# Tuning a nanobody against an iron-molybdenum cofactor biosynthesis protein

The target is a dinitrogenase iron-molybdenum cofactor biosynthesis protein from Bacillota, or possibly one domain of it.

Target sequence: MKIAVNYDNGNIFQHFGSTKQFKLYEVENQKVVSTRLLDANPQGHATLAVQLIDEKVNVVICGTLGMRMLNLLEEGGIEVCGNVEGSCDQAVEAYLEGNLQYSKEAHACSCSH

Starting nanobody: QVQLVESGGGLVQAGGSLRLSCAASGRTSFILSMGWFRQAPGKERDIVAAITSNGNKIYYADSVKGRFTISRDNAKNTVYLQMNSLKPEDTAVYYCNAKGVHLDSVEIYDSWGQGTQVTVSS

The two are predicted to dock like this:
Amino acid sequence: MKIAVNYDNGNIFQHFGSTKQFKLYEVENQKVVSTRLLDANPQGHATLAVQLIDEKVNVVICGTLGMRMLNLLEEGGIEVCGNVEGSCDQAVEAYLEGNLQYSKEAHACSCSH
Amino acid sequence: QVQLVESGGGLVQAGGSLRLSCAASGRTSFILSMGWFRQAPGKERDIVAAITSNGNKIYYADSVKGRFTISRDNAKNTVYLQMNSLKPEDTAVYYCNAKGVHLDSVEIYDSWGQGTQVTVSS
């Protein structure tokens, strides 16, 4: 299983569409066995969903995201754990223990972006 | 920008089996999911089965659960529909579908194949 987290210096980056890095966690038997940093596509936005799908990501842990991003990730078969703050590593451990507090809801975008 | 080519249709006796294939070409890196739809004469096109590009989620229509199996070969950008225990009511044109994303507009769009005829005789 592969978990991605929108990454900023150890913490979850809050604005999905402008993410600069992801931290990828390889999980076996409910344990993290390796991690790596993945540079996000500099174009951002929809290219990030495609990038995570190509990386065979199963779950993304993130902060806020728009409805269009949520729809792309879910159509591509990625479980979305949104509205999470704090440490990337702690969020992944909480997810694996079944203790992560998160939302599957997106915030409506008020602009044409 | 995605071309879909179906194969494997034909005539089969009730209770028989067929395997449909759909090969995707073109801008396949923007495909989010693929699936099969069918249309009998005078009927609307209905979903049969779908699978996400990462393989994590699979959908079947109730009428085919336990009889049909969708699978994907990622290396070949190909999806398959194994159809077992075929019934006369499965007679239809079967269409391959792919849902892709337009990066500029961030809109999901459908691409369709030409269709392959499946006829199940009683």

The target site combines helical residues (Ala46, Thr47, Val50, Ile53, Arg68, Asn71, Leu72, Glu75, Gly76) with loop residues (Lys56, Val57, Asn58, Gly77, Ile78). In the starting design, the binder's CDR1 and CDR3 loops lie against the helices, while CDR2 reaches the target's loops. Numbering is sequential along each chain and follows no antibody scheme.

All structures and outcomes here are computed, and none has been checked by experiment. Each candidate makes replacements in the running best, initially the starting nanobody, and is compared with it.

## 1. What does L32D + I108D do?

Result: The candidate is far less likely to bind, by the model. Binder Leu32 in CDR1 and Ile108 in CDR3 both rest against target Leu72 and Glu75, and with two aspartates no reliable pose emerges. Negative charges probably suit neither the nonpolar leucine nor the acidic glutamate.

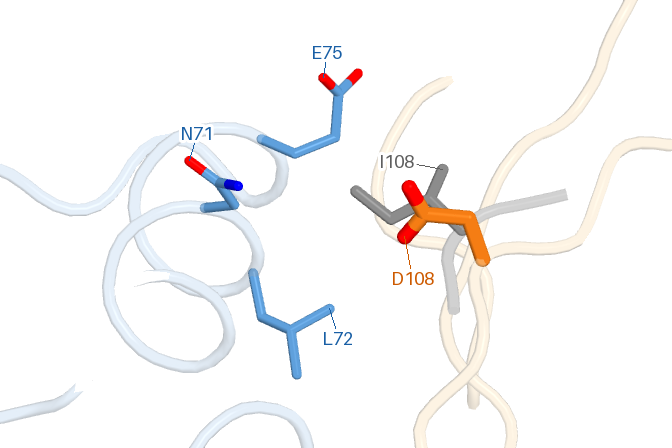
I108D laid onto the earlier pose, with the old side chain gray, the new one orange, and target Asn71, Leu72 and Glu75 blue. Only one of the repeated predictions is pictured each time, with dashes for its possible hydrogen bonds; the text counts only contacts that most of the models share.

## 2. How does S29I + L32W + T52V fare?

Result: It is computed to be strongly unfavorable. Beforehand, binder Ser29 grazes target Val50 and Asp54, Leu32 meets target Leu72 and Glu75, and Thr52 in CDR2 lies against target Gly76 and Gly77. The variant cannot be placed confidently. Tryptophan may be too bulky, or the threonine hydroxyl may be missed.

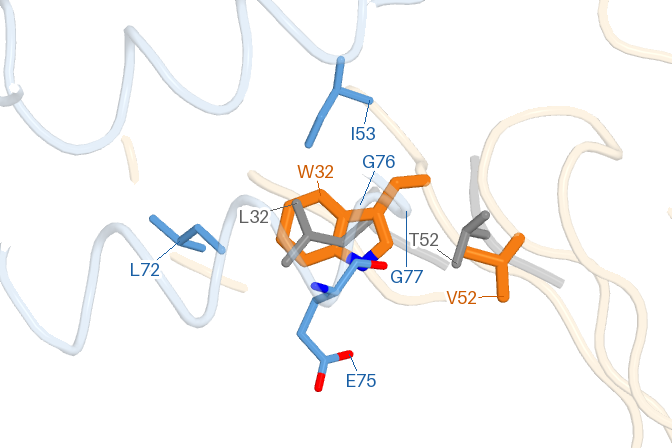
L32W and T52V beside target Ile53, Leu72, Glu75, Gly76 and Gly77.

## 3. What follows from S33H?

Result: Predicted affinity is about the same, and the replacement is not kept. Binder Ser33 in CDR1 hydrogen-bonds to target Glu75. Histidine preserves that bond and also leans on the glutamate, while binder Ile108 loses touch with it. One hydrogen-bond donor apparently stands in for another.

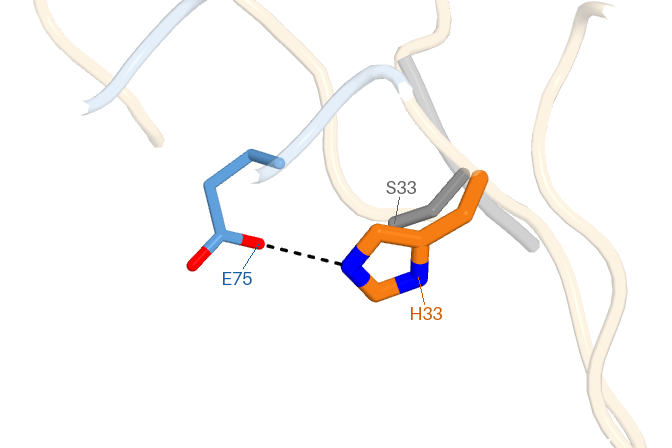
S33H beside target Glu75.

## 4. What is the effect of I108G?

Result: This replacement is expected to reduce affinity greatly. Glycine removes the side chain that lies against target Leu72 and Glu75, and the model finds no dependable pose. Lost nonpolar packing is a likely cause, perhaps together with a more flexible CDR3.

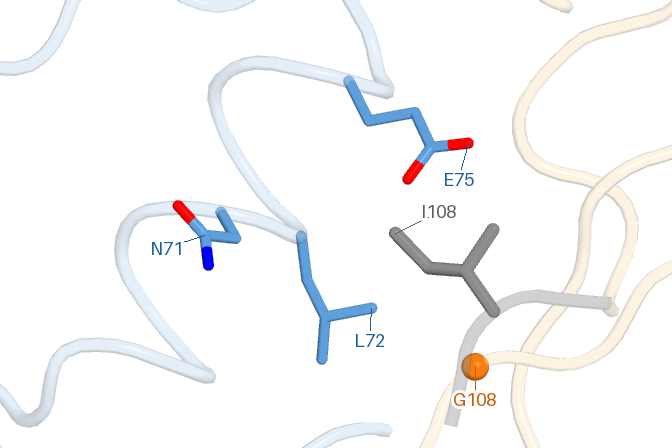
I108G near target Asn71, Leu72 and Glu75.

## 5. How does L32A + T52H + S105R compare?

Result: By the model, binding becomes much less likely. Alanine shortens the side chain facing target Leu72 and Glu75, and histidine adds bulk beside target Gly76 and Gly77. Arginine brings positive charge to a CDR3 position whose backbone bonds to target Arg68. Any of these could hurt, and no trustworthy pose remains to distinguish them.

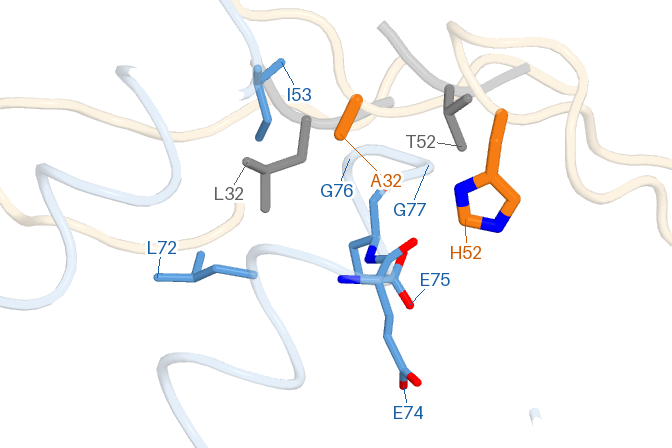
T52H and L32A near target Ile53, Leu72 and Glu74 through Gly77.

## 6. What happens with V106A?

Result: It is expected to enhance affinity greatly and becomes the running best. Binder Val106 in CDR3 touches target Ala46, Arg68 and Leu72, whereas alanine touches only Arg68. The contacts alone do not explain the gain, though a small, unbranched side chain may let the loop settle with less strain.

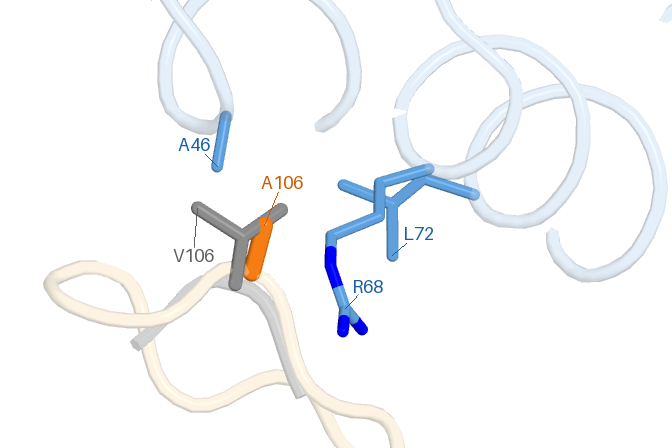
V106A among target Ala46, Arg68 and Leu72.

## 7. What does L32S + T52H + K99N do?

Result: The combination is computed to be highly unfavorable. Serine withdraws nonpolar surface from target Leu72, and histidine again enlarges the residue facing target Gly76 and Gly77. Replacing Lys99 in the binder's CDR3 removes a positive neighbor of target Glu75. The resulting pose is uncertain, and no single replacement can be blamed.

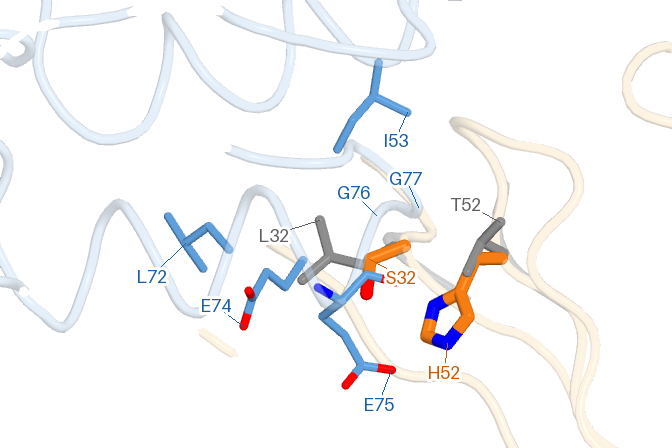
L32S and T52H laid onto the earlier pose, near target Ile53, Leu72 and Glu74 through Gly77.

## 8. How does F30Y fare?

Result: The change is computed to be roughly neutral and is not kept. Binder Phe30 in CDR1 touches target Val50. Tyrosine also reaches target Ile53 and Asp54, hydrogen-bonding to the latter. Meanwhile, binder Asn54 loses its bonds to the backbone of target Val57 and Gly77, which may cancel the gain.

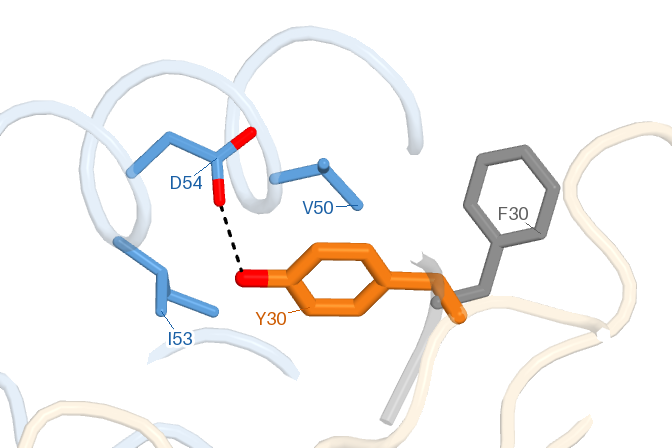
F30Y beside target Val50, Ile53 and Asp54.

## 9. What follows from N56D + V101S?

Result: A large reduction in affinity is expected. Binder Asn56 in CDR2 bonds to target Asn58 and the Gly77 backbone, and Val101 in CDR3 rests on target Leu72. The variant has no convincing pose. Aspartate lacks asparagine's hydrogen-bond donor and serine lacks valine's nonpolar surface, so either could be responsible.

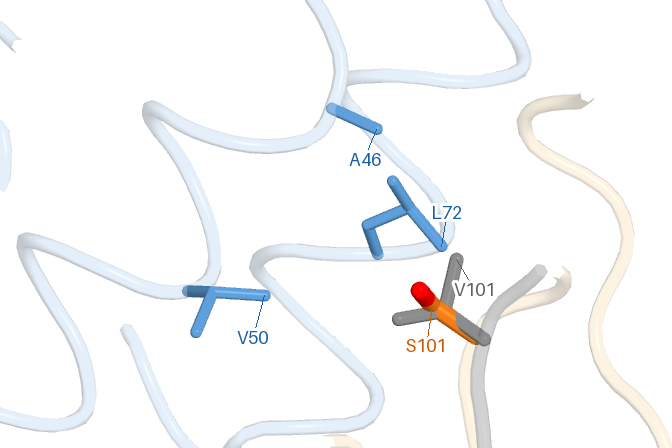
V101S laid onto the earlier pose, near target Ala46, Val50 and Leu72.

## 10. What is the effect of S33I + S105A?

Result: The model makes this candidate far less likely to bind and cannot position it reliably. Isoleucine cannot reproduce the side-chain bond from binder Ser33 to target Glu75, while binder Ser105 now only brushes target Arg68. That makes S33I the likelier cause, although it is not isolated.

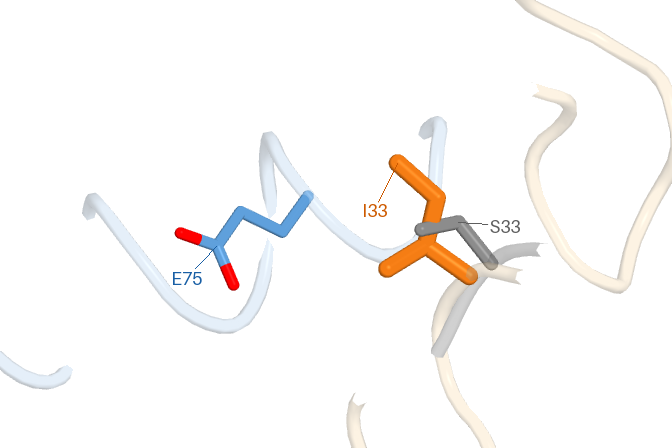
S33I beside target Glu75.

## 11. How does A106V + Y109F compare?

Result: The pair is computed to be strongly unfavorable. Binder Ala106 touches target Arg68, but the restored valine meets target Ala46 and Thr47 instead, and binder Val101 loses target Leu72. Neither residue at binder position 109 makes a steady contact. Together with candidate 6, this points to the valine.

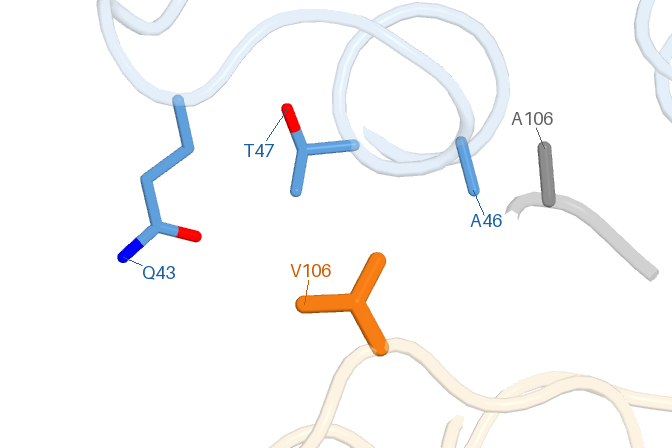
A106V with the old binder laid onto the new pose, near target Gln43, Ala46 and Thr47.

## 12. What happens with F30L + L32K + S105T?

Result: Affinity is expected to fall sharply. The replacements remove a ring from beside target Val50, put a charge next to target Leu72, and add a branch near target Arg68. No secure pose is found. Lysine might attract target Glu75, but may be a poor substitute for leucine's packing.

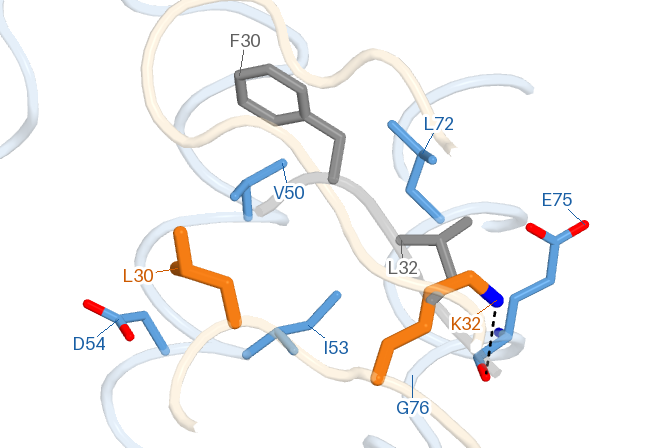
L32K and F30L near target Val50, Ile53, Asp54, Leu72, Glu75 and Gly76.

## 13. What does H102Y do?

Result: Binding is about as likely as before, by the model, and the running best stands. Neither histidine nor tyrosine at this CDR3 position stays in contact with the target, which fits the neutral outcome.

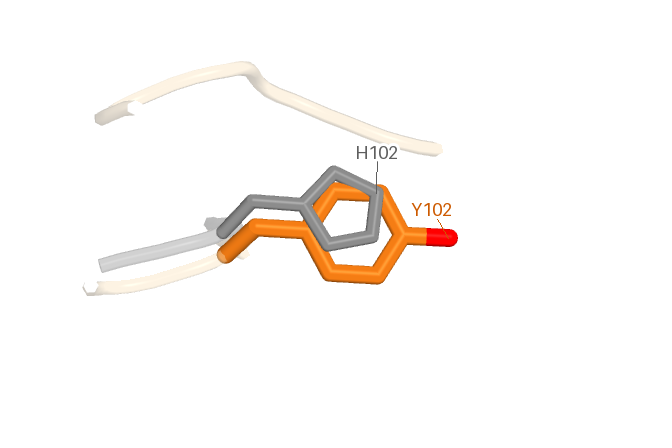
H102Y, with no target residue close enough to be drawn.

## 14. How does F30Y + G100A + H102Y fare?

Result: It is computed to be favorable and becomes the running best. Binder Tyr30 again adds target Ile53 and Asp54 to its Val50 contact, while positions 100 and 102 in CDR3 make no lasting contact. Binder Leu32 gains target Gly76, and Ser33 loses its bond to target Glu75. Each tyrosine is neutral alone, so the gain may come from Ala100 stiffening the loop or from the combination.

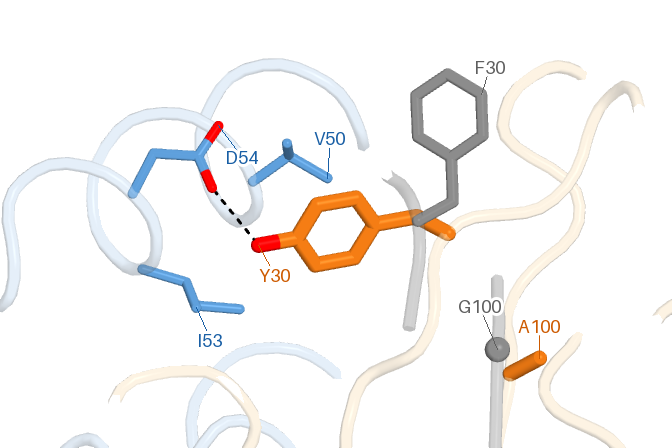
F30Y and G100A, with target Val50, Ile53 and Asp54.

## 15. What follows from Y30D + N56W?

Result: The pair is expected to enhance affinity, and both replacements are carried forward. Binder Asp30 gives up the tyrosine's contacts. Binder Trp56 still lies against target Asn58 but loses asparagine's hydrogen bonds. Elsewhere, the backbones of binder Ser53 and Asn54 gain bonds to target Lys56 and Gly76 respectively, and binder Ser33 regains target Glu75. A better-seated CDR2 may explain the gain, though neither replacement can be credited alone.

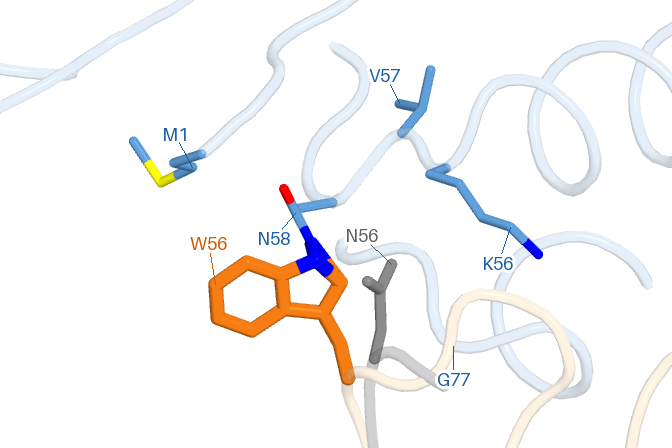
N56W near target Met1, Lys56, Val57, Asn58 and Gly77.

## 16. What is the effect of N54H + K57S?

Result: The candidate is much less likely to bind, by the model. Binder Asn54 bonds to the backbone of target Val57, Gly76 and Gly77. Histidine instead bonds to the backbone of target Ile53 and touches Ile53 and Lys56. Binder Ser57 only skims target Gly77, where lysine packs, and binder Ser53 loses its bond. CDR2's hydrogen-bond network appears to unravel.

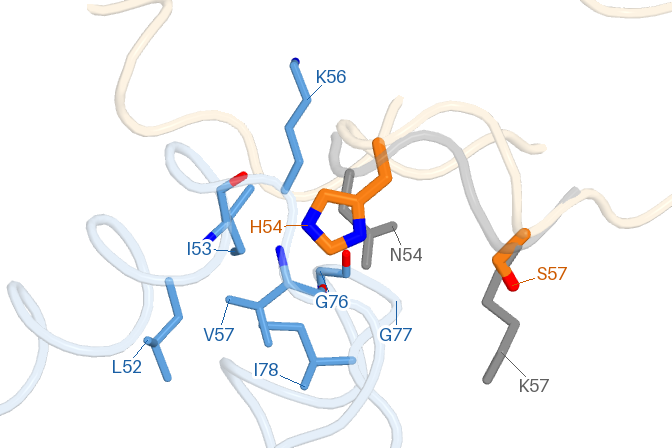
N54H and K57S near target Ile53, Lys56, Val57, Gly76 and Gly77.

## 17. How does S33E compare?

Result: It is computed to be very unfavorable. The hydrogen bond to target Glu75 gives way to two negative charges close together, and binder Asn54 loses its backbone bond to target Gly76. Because histidine is tolerated here, repulsion is a likelier explanation than size.

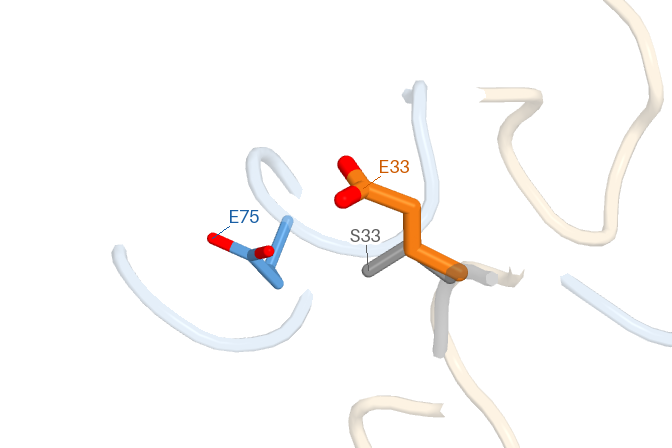
S33E beside target Glu75.

## 18. What happens with N54Q?

Result: It is expected to reduce affinity. Glutamine rests against target Ile53 and Lys56 but makes none of asparagine's bonds to the target backbone, and binder Ser53 again loses its bond. The amide is the same but sits one carbon farther out, suggesting that reach matters here.

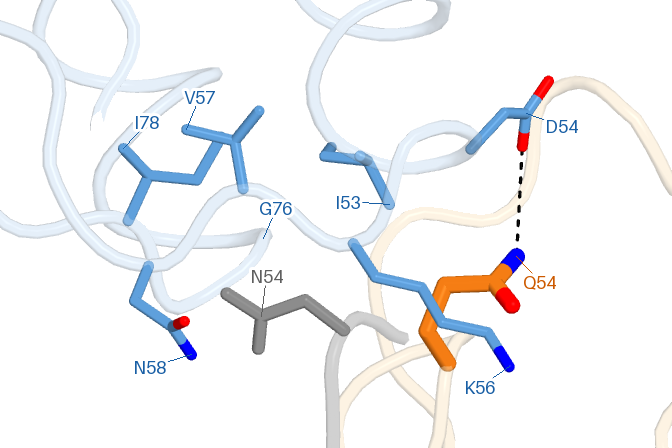
N54Q near target Ile53, Lys56, Val57 and Gly76.

## 19. What does S33Y + S53I do?

Result: Binding is far less likely, by the model. In the running best, binder Ser33 bonds to target Glu75 and the backbone of binder Ser53 bonds to target Lys56. With both serines enlarged, no credible pose appears. Crowding is plausible at either position.

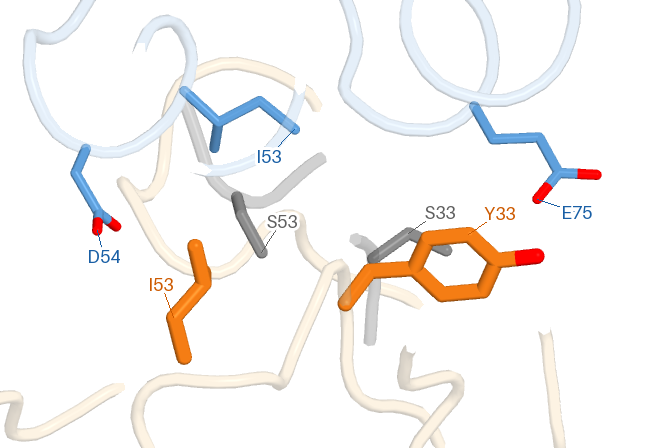
S53I and S33Y near target Ile53, Asp54 and Glu75.

## The overall best design

Candidate 15 is the best overall, carrying F30D + N56W + G100A + H102Y + V106A relative to the start. By the model, it is far more likely to bind than the starting nanobody, and its interface is confidently predicted.

Final sequence: QVQLVESGGGLVQAGGSLRLSCAASGRTSDILSMGWFRQAPGKERDIVAAITSNGWKIYYADSVKGRFTISRDNAKNTVYLQMNSLKPEDTAVYYCNAKAVYLDSAEIYDSWGQGTQVTVSS

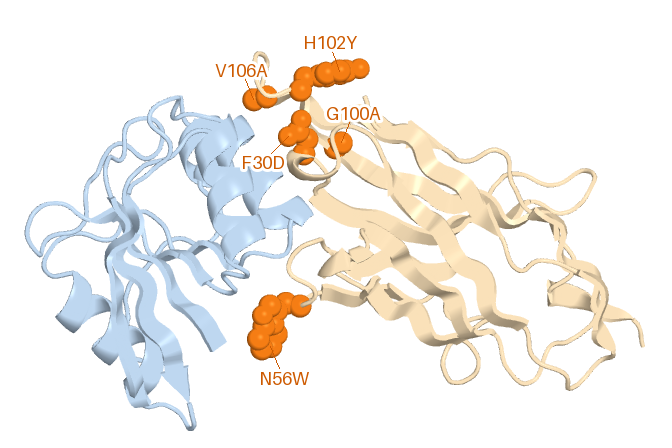
The final complex, with the target pale blue, the binder pale orange and side chains that differ from the start as orange spheres.

## What this target wants from a binder

The predictions favor nonpolar cover for target Leu72, supplied by binder Leu32, Val101 and Ile108. The evidence is clearest for Ile108, since the other two are only replaced in combinations, all strongly unfavorable. Nearby, binder position 106 does better with alanine than valine. In the final model, binder Leu103 also covers target Ala46 and Thr47, and binder Glu107 forms a salt bridge with target Arg68, though neither is tested.

Opposite target Glu75, the predictions favor serine or histidine at binder position 33. Along the target backbone at Val57, Gly76 and Gly77, they favor the short amide of binder Asn54. Binder Thr52, Ser53 and Lys57 are reasonable to retain, and tryptophan is accommodated at 56. Binder positions 30 and 102 appear more permissive.

The predictions argue against an acid at binder position 33, a longer side chain at 54, and stripping the side chain from 108. They also suggest caution with any departure from leucine at 32. Overall, they favor side chains of suitable size and charge over those that simply add contacts.